The target is a histidine-containing phosphotransfer protein from Mesangiospermae, the large group of flowering plants; the sequence used may cover only one of its domains. Such proteins relay phosphoryl groups between signalling partners. The site poses a mixed chemical problem. Leucines, a valine and a phenylalanine on the target's helices offer a greasy surface, but acidic residues border it and lysines and an arginine lie close by. A binder must therefore cover the apolar patch while giving each nearby charge a suitable partner.

Target sequence: MESDRLQKLYIDFASVVFREGFLDNQYTQLQQLQDESEPKFVLQVGTLFLEDSGKLINGLRSILDQQDVDFEKLDACVRKLMGSSASIGARRVKNVCMAFHNSCKKGSKEGCLKCLQQVAQEYLLVKRKLETLFKLETQILAAGGSVPLLSQ

The binder is a nanobody, numbered sequentially along the chain shown.

Starting nanobody, the first reference: QVQLVESGGGLVQPGGSLRLSCAASGITISRLIVGWYRQAPGKQRELVARSYTEDRKNYADSVKGRFTISRDNDKSTVYLQMNSLKPEDTAVYYCNIINLAGGDSPFFESWGQGTQVTVSS

This is the structural model for those sequences.
């Protein structure tokens, strides 16, 4: 069946995404909230994460572009991104946010600029993985199948 | 502790309207994912409406154009405006909220106790 083939592709791709740490078990926990009446719940939450995180990263850039960096304001933005990343299971982004938070606490502009570069890179990587997962999920649903619960 | 209390249910004739309210205590709802589910006797619970943001909403096909989910952030209250009611809409309606983690708040999901809606001539 077409849905069986798509489900296999989805599982195979997702196994790489999990193995490389782009997503963790929190993504699977979100899938458990998804059902027949709301089959795109994870897609919607993930899309919200991508939109909000993009705005937060732009905000981090703006704060770091100031002559005098407001590290308290910067840290508040980092903590929002860290929490949002944890909620979707974006482990690599969350880990960079942890390092970013430490640089904010030290008041290290150079450390924060390095972390900004890293978090922007990791965001783009996980964005591409999520967009691929969502495309496969949409195709599975269009073929009359259900999105598989991913294993840990 | 977050508590959800639904109100506004009752008996209504076909073609009538009801407005359900869900008062959330102990939390600000402006960044929450909010929703309404219903369960008729002997049937599985089903989504009626979900609001991921004010601009990103999803409705069950059976209620599109008749029901509207909304919120009042100042009152921490979620609404379901139900118009053109049909006997098939008879169910217990449940409010649902989901908090995604961020800053100081943990991930959680919460449900109300439900309010009965009966559409009968």
């Amino acid at each position: 069946m077409e849905s069986d083939r798509l489900q296999k592709l989805y599982i195979d791709f997702a196994s790489v995404v999990f193995r490389e740490g782009f997503l963790d078990n929190q993504y699977t926990q979100l899938q458990q909230l998804q059902d027949e009446s709301e089959p795109k719940f994870v897609l919607q939450v993930g899309t919200l994460f991508l939109e909000d995180s993009g705005k937060l990263i732009n905000g981090l850039r703006s704060i770091l572009d100031q002559q005098d960096v407001d590290f308290e304001k910067l840290d508040a933005c980092v903590r929002k991104l860290m929490g949002s990343s944890a909620s979707i299971g974006a482990r690599r982004v969350k880990n960079v946010c942890m390092a970013f938070h430490n640089s904010c606490k030290k008041g290290s502009k150079e450390g924060c600029l390095k972390c900004l570069q890293q978090v922007a890179q990791e965001y783009l990587l996980v964005k591409r993985k999520l967009e691929t997962l969502f495309k496969l999920e949409t195709q599975i649903l269009a073929a009359g199948g259900s999105v598989p619960l991913l294993s840990q | 502790q977050v508590q959800l209390v639904e109100s506004g249910g009752g008996l209504v004739q076909p073609g009538g309207s009801l407005r359900l309210s869900c008062a959330a205590s102990g939390i600000t709802i402006s960044r929450l994912i909010v929703g309404w589910y219903r369960q008729a006797p002997g049937k599985q619970r089903e989504l009626v409406a979900r609001s991921y943001t004010e601009d990103r909403k999803n409705y069950a096909d059976s209620v599109k154009g008749r029901f509207t989910i909304s919120r009042d952030n100042d009152k921490s209250t979620v609404y379901l405006q139900m118009n053109s009611l049909k006997p098939e809409d008879t169910a217990v309606y449940y409010c649902n909220i989901i908090n995604l983690a961020g800053g100081d708040s943990p991930f959680f999901e919460s449900w109300g106790q439900g309010t009965q809606v009966t559409v009968s001539s």

In the starting model, Arg50 and Arg56 of the second binding loop (CDR2) form salt bridges with the target's Glu38 and Glu51. Between them, Tyr52 hydrogen-bonds to Glu38 and lies against Phe41 and Gln44. The third loop (CDR3) supplies Ile98, Leu100 and Phe107 to the apolar surface, and framework residues Tyr37 and Leu47 hold the edge near Ser37 and Glu38. Nothing here has been measured: the structures, and every effect on binding, are computed.

## Candidate 1: arginine 56 to tyrosine

This CDR2 substitution is predicted to diminish binding greatly, so the reference stands. Arg56 forms a salt bridge with the target's Glu51. The model cannot place Tyr56 reliably, so no replacement contact can be read. The likely cost is the positive charge, since tyrosine is neutral and cannot pair ionically with a glutamate.

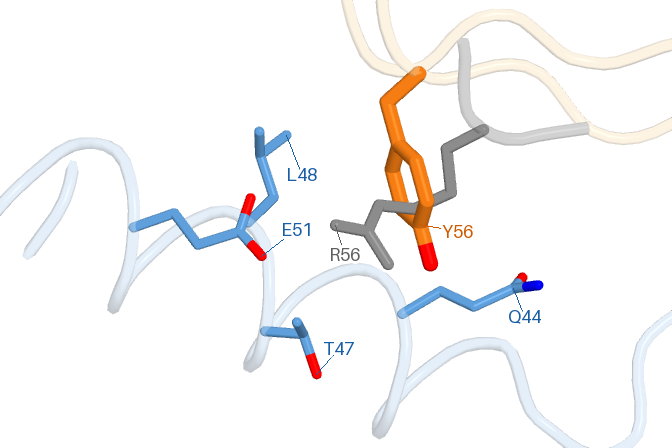
Close-up of arginine 56 to tyrosine, with the old side chain gray, the new one orange, and the target's Gln44, Thr47, Leu48 and Glu51 blue. Here and below, any dashes link polar atoms that lie close in one sampled model; the discussion ignores those that don't recur across predictions.

## Candidate 2: aspartate 104 to glutamine

Predicted affinity stays about level, and the reference is kept. Asp104, in CDR3, has a salt bridge with the target's Arg79, while Gln104 has no lasting contact. Other contacts shift too: Tyr52 gains Val45, Thr53 gains Leu48 and Ile98 gains Leu33, while Leu100 loses Val45, Ala101 loses its backbone bond with Ser84 and Phe107 loses Leu30. These gains may offset the missing ion pair.

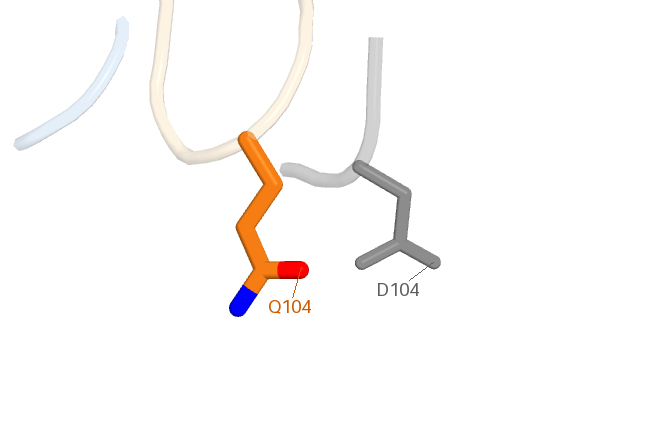
Close-up of aspartate 104 to glutamine, the old binder laid onto the new pose, with no target residue close enough to be drawn.

## Candidate 3: tyrosine 52 to lysine

With this change at the centre of CDR2, predicted affinity falls sharply; the reference does not move. Tyr52 hydrogen-bonds to the target's Glu38 and rests on Phe41 and Gln44. Lys52 has no dependable modelled position. Lysine brings a positive charge near an acid but has no aromatic ring to set against Phe41, which probably matters more here.

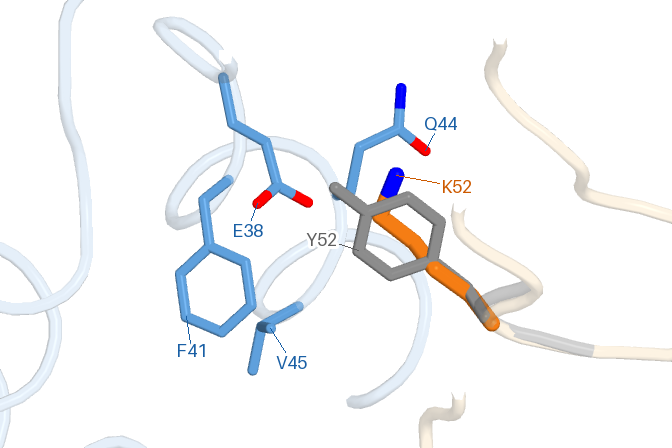
Close-up of tyrosine 52 to lysine, the variant laid onto the earlier design's pose, with the target's Glu38, Phe41, Gln44 and Val45.

## Candidate 4: arginine 50 to leucine

The substitution is predicted to weaken binding by a large margin, and the reference carries on unchanged. Arg50, in CDR2, pairs with the target's Glu38. The pose of Leu50 is too uncertain to interpret, but an apolar side chain cannot answer a carboxylate's charge, which plausibly accounts for the loss.

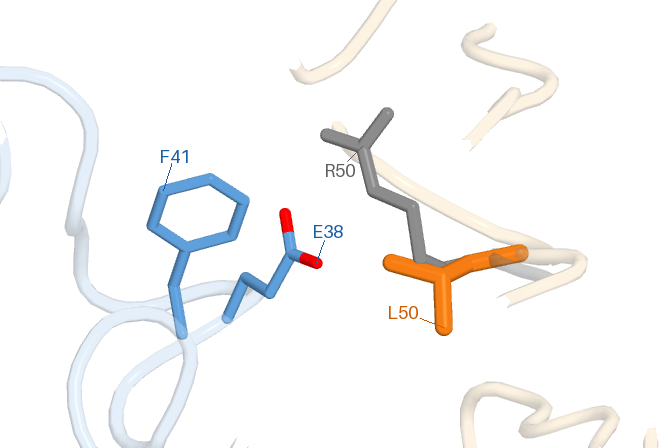
Close-up of arginine 50 to leucine, the variant laid onto the earlier design's pose, with the target's Glu38 and Phe41.

## Candidate 5: arginine 31 to tyrosine

Binding is predicted to diminish plainly, though not drastically, and the reference is retained. Arg31 sits in the first binding loop (CDR1) and has no lasting contact with the target. Tyr31 is not placed with confidence either. The contacts therefore leave this result unexplained.

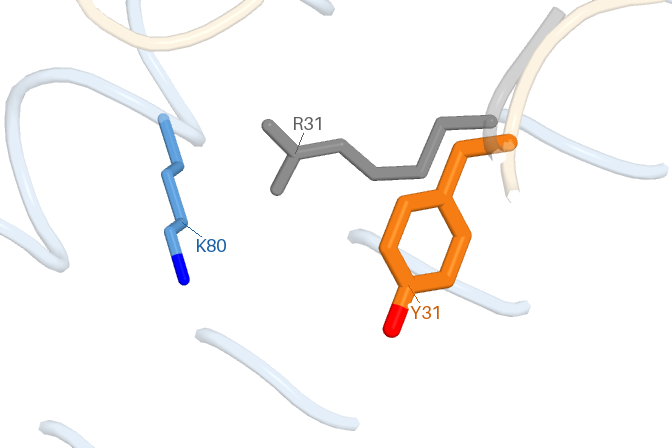
Close-up of arginine 31 to tyrosine, with the target's Lys80.

## Candidate 6: arginine 56 to tyrosine, with glycine 102 to tyrosine

Together these substitutions make predicted affinity fall steeply; the reference remains as before. Arg56 again gives up its salt bridge with the target's Glu51. Gly102, in CDR3, only grazes Gly83 and Ser84, and neither new tyrosine is placed reliably. The first change alone is also strongly unfavorable in the model, so the effect of Tyr102 cannot be separated.

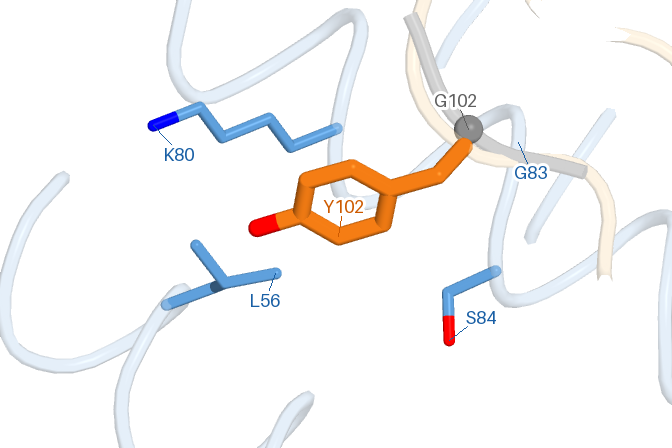
Close-up of glycine 102 to tyrosine, with the target's Leu56, Lys80, Gly83 and Ser84.

## Candidate 7: tyrosine 52 to tryptophan

Predicted affinity falls, by less than with lysine at this position, and the reference holds. Trp52 still lies against the target's Phe41 and Gln44 and also reaches Val45, but the hydrogen bond from Tyr52 to Glu38 is gone. Aromatic contact alone seems insufficient: the polar link to Glu38 probably contributes as well.

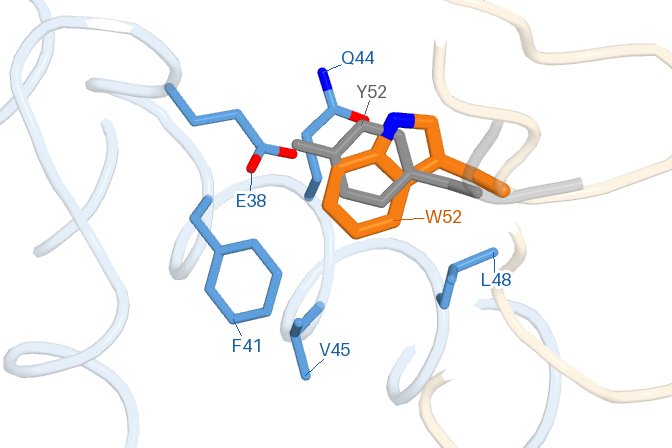
Close-up of tyrosine 52 to tryptophan, with the target's Glu38, Phe41, Gln44, Val45 and Leu48.

## Candidate 8: arginine 50 to histidine, with alanine 101 to serine

The pair is predicted to diminish binding severely, leaving the reference in place. Arg50 pairs with the target's Glu38; Ala101, in CDR3, makes backbone hydrogen bonds with Ser84 and Ser87. Neither new residue has a trustworthy pose. Histidine is a weaker base than arginine and often neutral, which may explain part of the drop, but the share due to Ser101 is unknown.

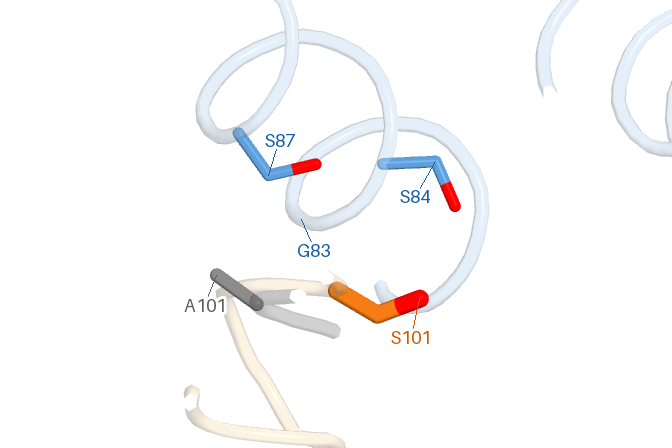
Close-up of alanine 101 to serine, with the target's Gly83, Ser84 and Ser87.

## Candidate 9: glycine 103 to aspartate

Here predicted affinity is essentially unchanged, and the substitution is not carried forward. Gly103, in CDR3, skims the target's Arg79 and Lys80, whereas Asp103 forms a salt bridge with Lys94. Elsewhere, Tyr52, Thr53 and Ile98 gain Val45, Leu48 and Leu33, while Leu100, Ala101 and Phe107 lose Val45, the Ser84 backbone bond and Leu30. The new ion pair may be offset by these losses or by the cost of stripping water from the charges.

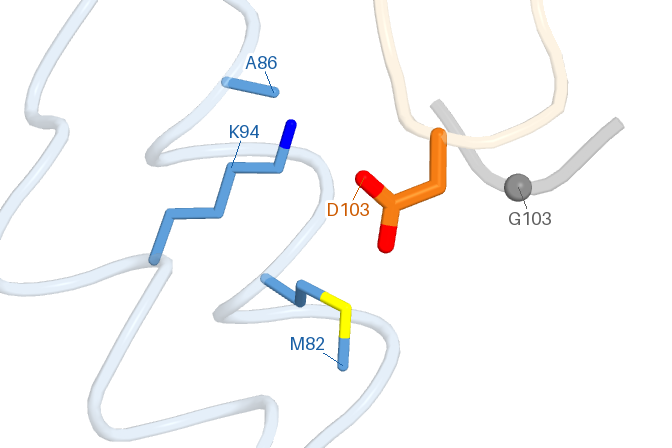
Close-up of glycine 103 to aspartate, the old binder laid onto the new pose, with the target's Met82, Ala86 and Lys94.

## Candidate 10: arginine 50 to histidine, with alanine 101 to threonine

Predicted affinity drops heavily, and the reference is untouched. As with the serine pair, the starting contacts at stake are the salt bridge from Arg50 to the target's Glu38 and the backbone bonds from Ala101 to Ser84 and Ser87. The new side chains cannot be placed confidently. Weakened charge at position 50 is a reasonable suspect, but threonine's added bulk is not tested separately.

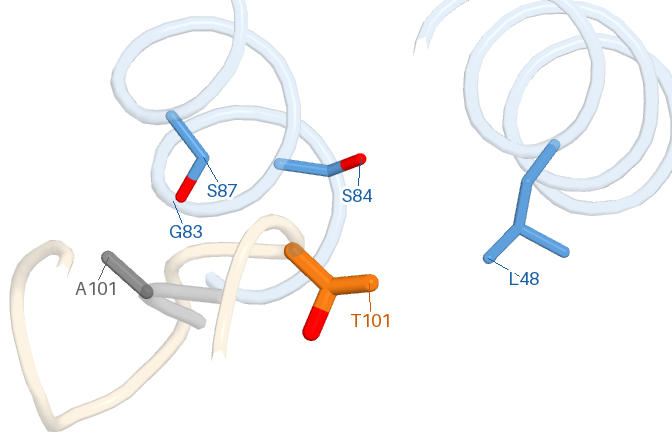
Close-up of alanine 101 to threonine, the variant laid onto the earlier design's pose, with the target's Leu48, Gly83, Ser84 and Ser87.

## Candidate 11: arginine 50 to proline

This substitution is predicted to cut binding strongly; the reference persists. Arg50's salt bridge with the target's Glu38 has no possible equivalent in proline, which is uncharged. Pro50 has no reliable pose, so the missing charge is an inference, though one consistent with the leucine result.

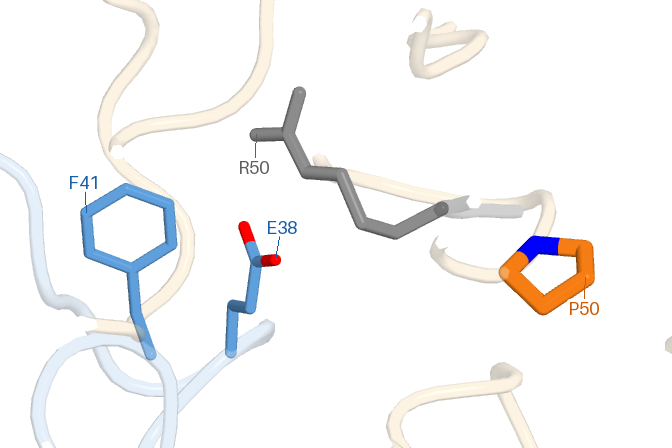
Close-up of arginine 50 to proline, the variant laid onto the earlier design's pose, with the target's Glu38 and Phe41.

## Candidate 12: alanine 101 to glycine

Predicted affinity rises, and this design becomes the new reference. Gly101 keeps the backbone hydrogen bond to the target's Ser87 but loses the one with Ser84. Tyr52, Thr53 and Ile98 gain Val45, Leu48 and Leu33; Leu100 loses Val45, Asp104 loses Arg79 and Phe107 loses Leu30. Much the same exchange accompanies the level results at positions 103 and 104, so it does not explain the gain by itself. Glycine's smaller size may ease the fit of the loop.

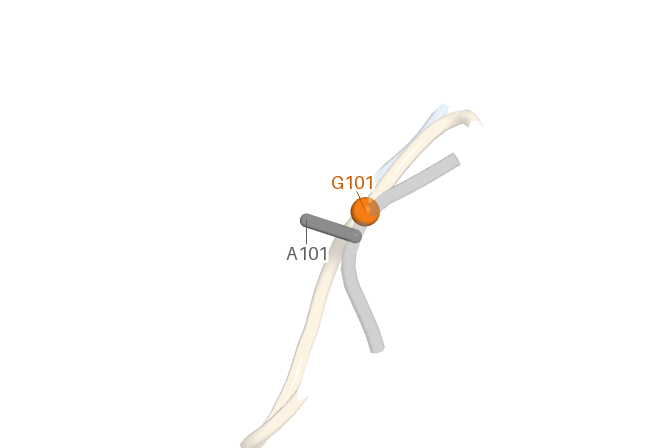
Close-up of alanine 101 to glycine, the old binder laid onto the new pose, with no target residue close enough to be drawn.

## Candidate 13: phenylalanine 107 to tyrosine

Against the glycine 101 reference, this CDR3 substitution is predicted to diminish binding, and it is not kept. Phe107 lies against the target's Leu33; Tyr107 scarcely meets it. The backbone hydrogen bond from Leu47 to Ser37 also disappears. The added hydroxyl is probably a poor match for an apolar leucine.

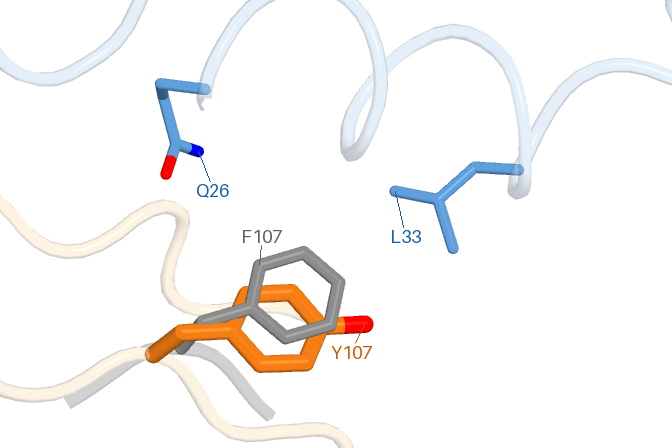
Close-up of phenylalanine 107 to tyrosine, with the target's Gln26 and Leu33.

## Candidate 14: tyrosine 52 to glutamate, with leucine 100 to phenylalanine

The combination sends predicted affinity down sharply, so the reference stays. Tyr52 now contacts the target's Glu38, Phe41, Gln44 and Val45, while Leu100 bonds to Gln26 through its backbone and covers Leu30. Neither replacement is modelled dependably. A glutamate near Glu38 should suffer charge repulsion, but Phe100 cannot be judged separately.

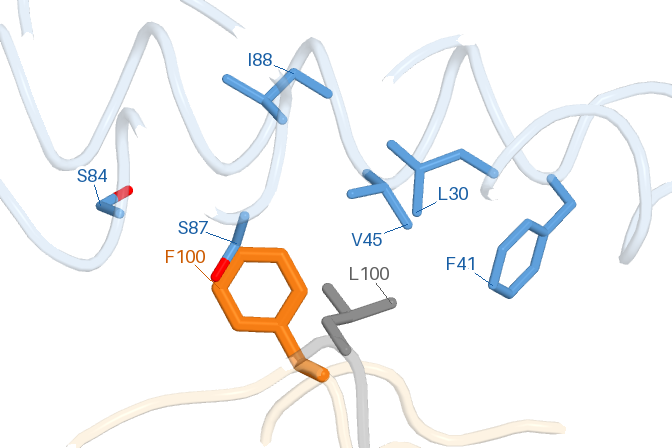
Close-up of leucine 100 to phenylalanine, the variant laid onto the earlier design's pose, with the target's Leu30, Phe41, Val45, Ser84, Ser87 and Ile88.

## Candidate 15: leucine 32 to asparagine, with phenylalanine 108 to tryptophan

Predicted affinity barely moves, and the reference is retained. Position 32 is in CDR1 and position 108 in CDR3; neither has a lasting target contact before or after substitution. That fits the flat result, although two small opposing effects could also cancel.

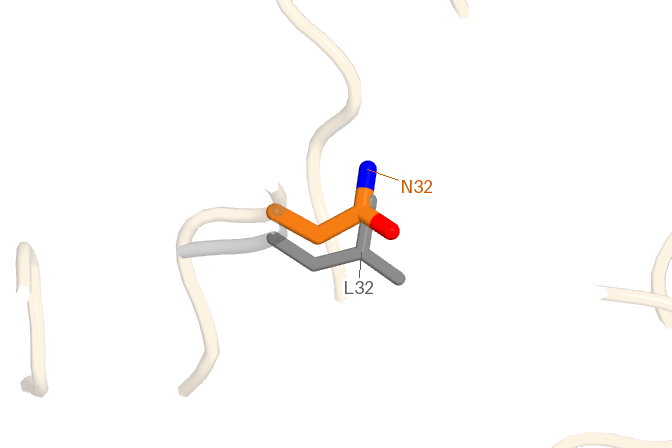
Close-up of leucine 32 to asparagine, with no target residue close enough to be drawn.

## Candidate 16: glycine 103 to valine, with glutamate 109 to glutamine

This pair is predicted to boost binding greatly and becomes the reference. Gly103 has no lasting contact, whereas Val103 rests on the target's Met82, an apolar match that may drive much of the gain. Residue 109, also in CDR3, only brushes Leu33 both before and after. Since the two changes arrive together, their contributions remain unresolved.

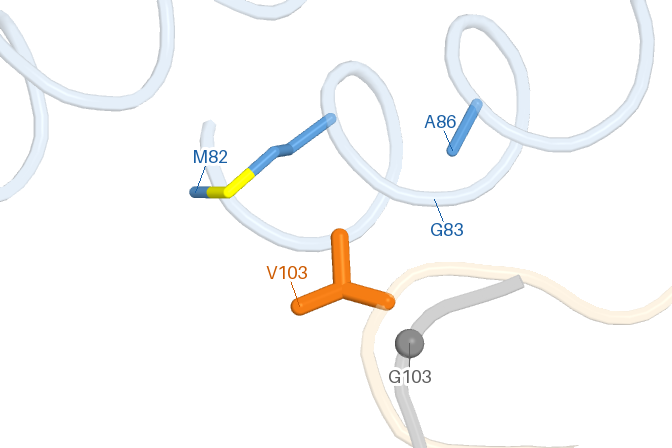
Close-up of glycine 103 to valine, with the target's Met82, Gly83 and Ala86.

## Candidate 17: phenylalanine 107 to leucine

Predicted affinity rises again, and leucine 107 enters the reference. Both Phe107 and Leu107 lie against the target's Leu33, so the listed contacts do not distinguish them. Leucine remains apolar, unlike tyrosine, and its smaller side chain may suit the space better.

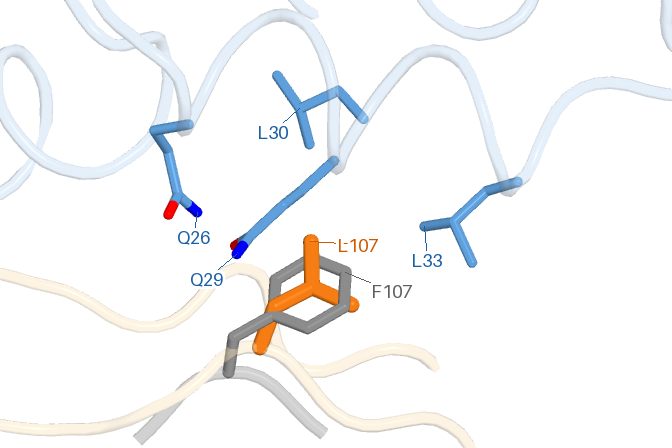
Close-up of phenylalanine 107 to leucine, with the target's Gln26, Gln29, Leu30 and Leu33.

## Candidate 18: arginine 50 to asparagine

The substitution is predicted to diminish binding drastically, and the reference is unchanged. Asn50 replaces the salt bridge to the target's Glu38 with a hydrogen bond. Asn58 gains a hydrogen bond to Gln44 and Leu100 gains contact with Val45, but Leu47 loses its backbone bond to Ser37. A neutral polar group apparently cannot stand in for arginine's charge.

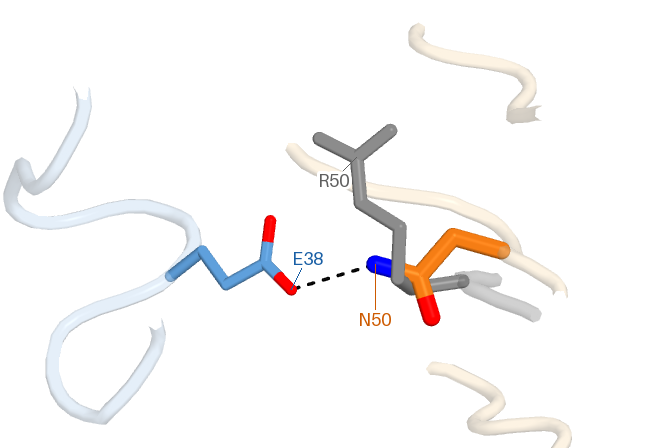
Close-up of arginine 50 to asparagine, with the target's Glu38.

## The resulting design

The best design overall is the reference carrying glycine 101, valine 103, leucine 107 and glutamine 109. Its predicted affinity is far above that of the starting nanobody, and its interface is modelled confidently.

Final sequence: QVQLVESGGGLVQPGGSLRLSCAASGITISRLIVGWYRQAPGKQRELVARSYTEDRKNYADSVKGRFTISRDNDKSTVYLQMNSLKPEDTAVYYCNIINLGGVDSPLFQSWGQGTQVTVSS

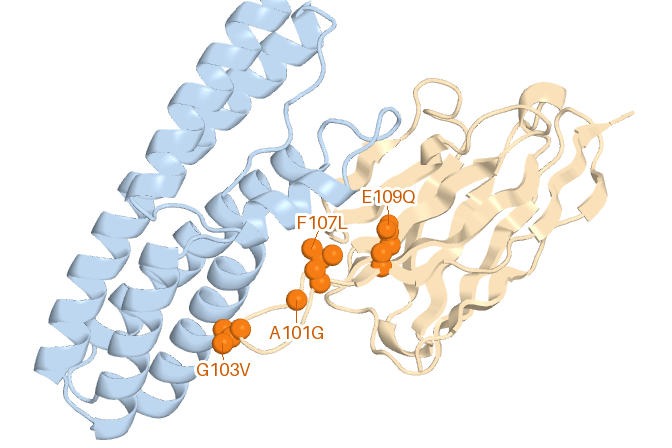
The whole final complex, with the target pale blue, the binder pale orange, and the side chains that differ from the start shown as orange spheres.

## What this target wants from a binder

The predictions favor a positively charged CDR2 anchored by arginine at position 50, facing the target's Glu38, and at position 56, facing Glu51. Leucine, proline and asparagine each fail badly in the model at position 50, even though asparagine keeps a hydrogen bond; tyrosine does so at position 56. Histidine at position 50 appears only alongside changes at 101, so its own cost is uncertain.

Position 52 favors tyrosine, which combines an aromatic face for Phe41 with a polar link to Glu38. Tryptophan keeps the first and loses the second; lysine lacks the ring. Glutamate looks unpromising, but was tried only with a second change.

In CDR3, the predictions favor glycine at 101, a compact apolar residue at 107 beside Leu33, and probably valine at 103 beside Met82, with the caveat that glutamine 109 came with it. Tyrosine at 107 is best avoided. New charge pairs at this end earn little: aspartate 103 gains one without benefit, and glutamine 104 gives one up without clear loss. Arginine 31 is better left alone than changed to tyrosine, for reasons the contacts do not reveal.

Tyr37, Leu47, Ile33, Thr53 and Ile98 also contribute modelled contacts, but none was varied, so their importance remains open.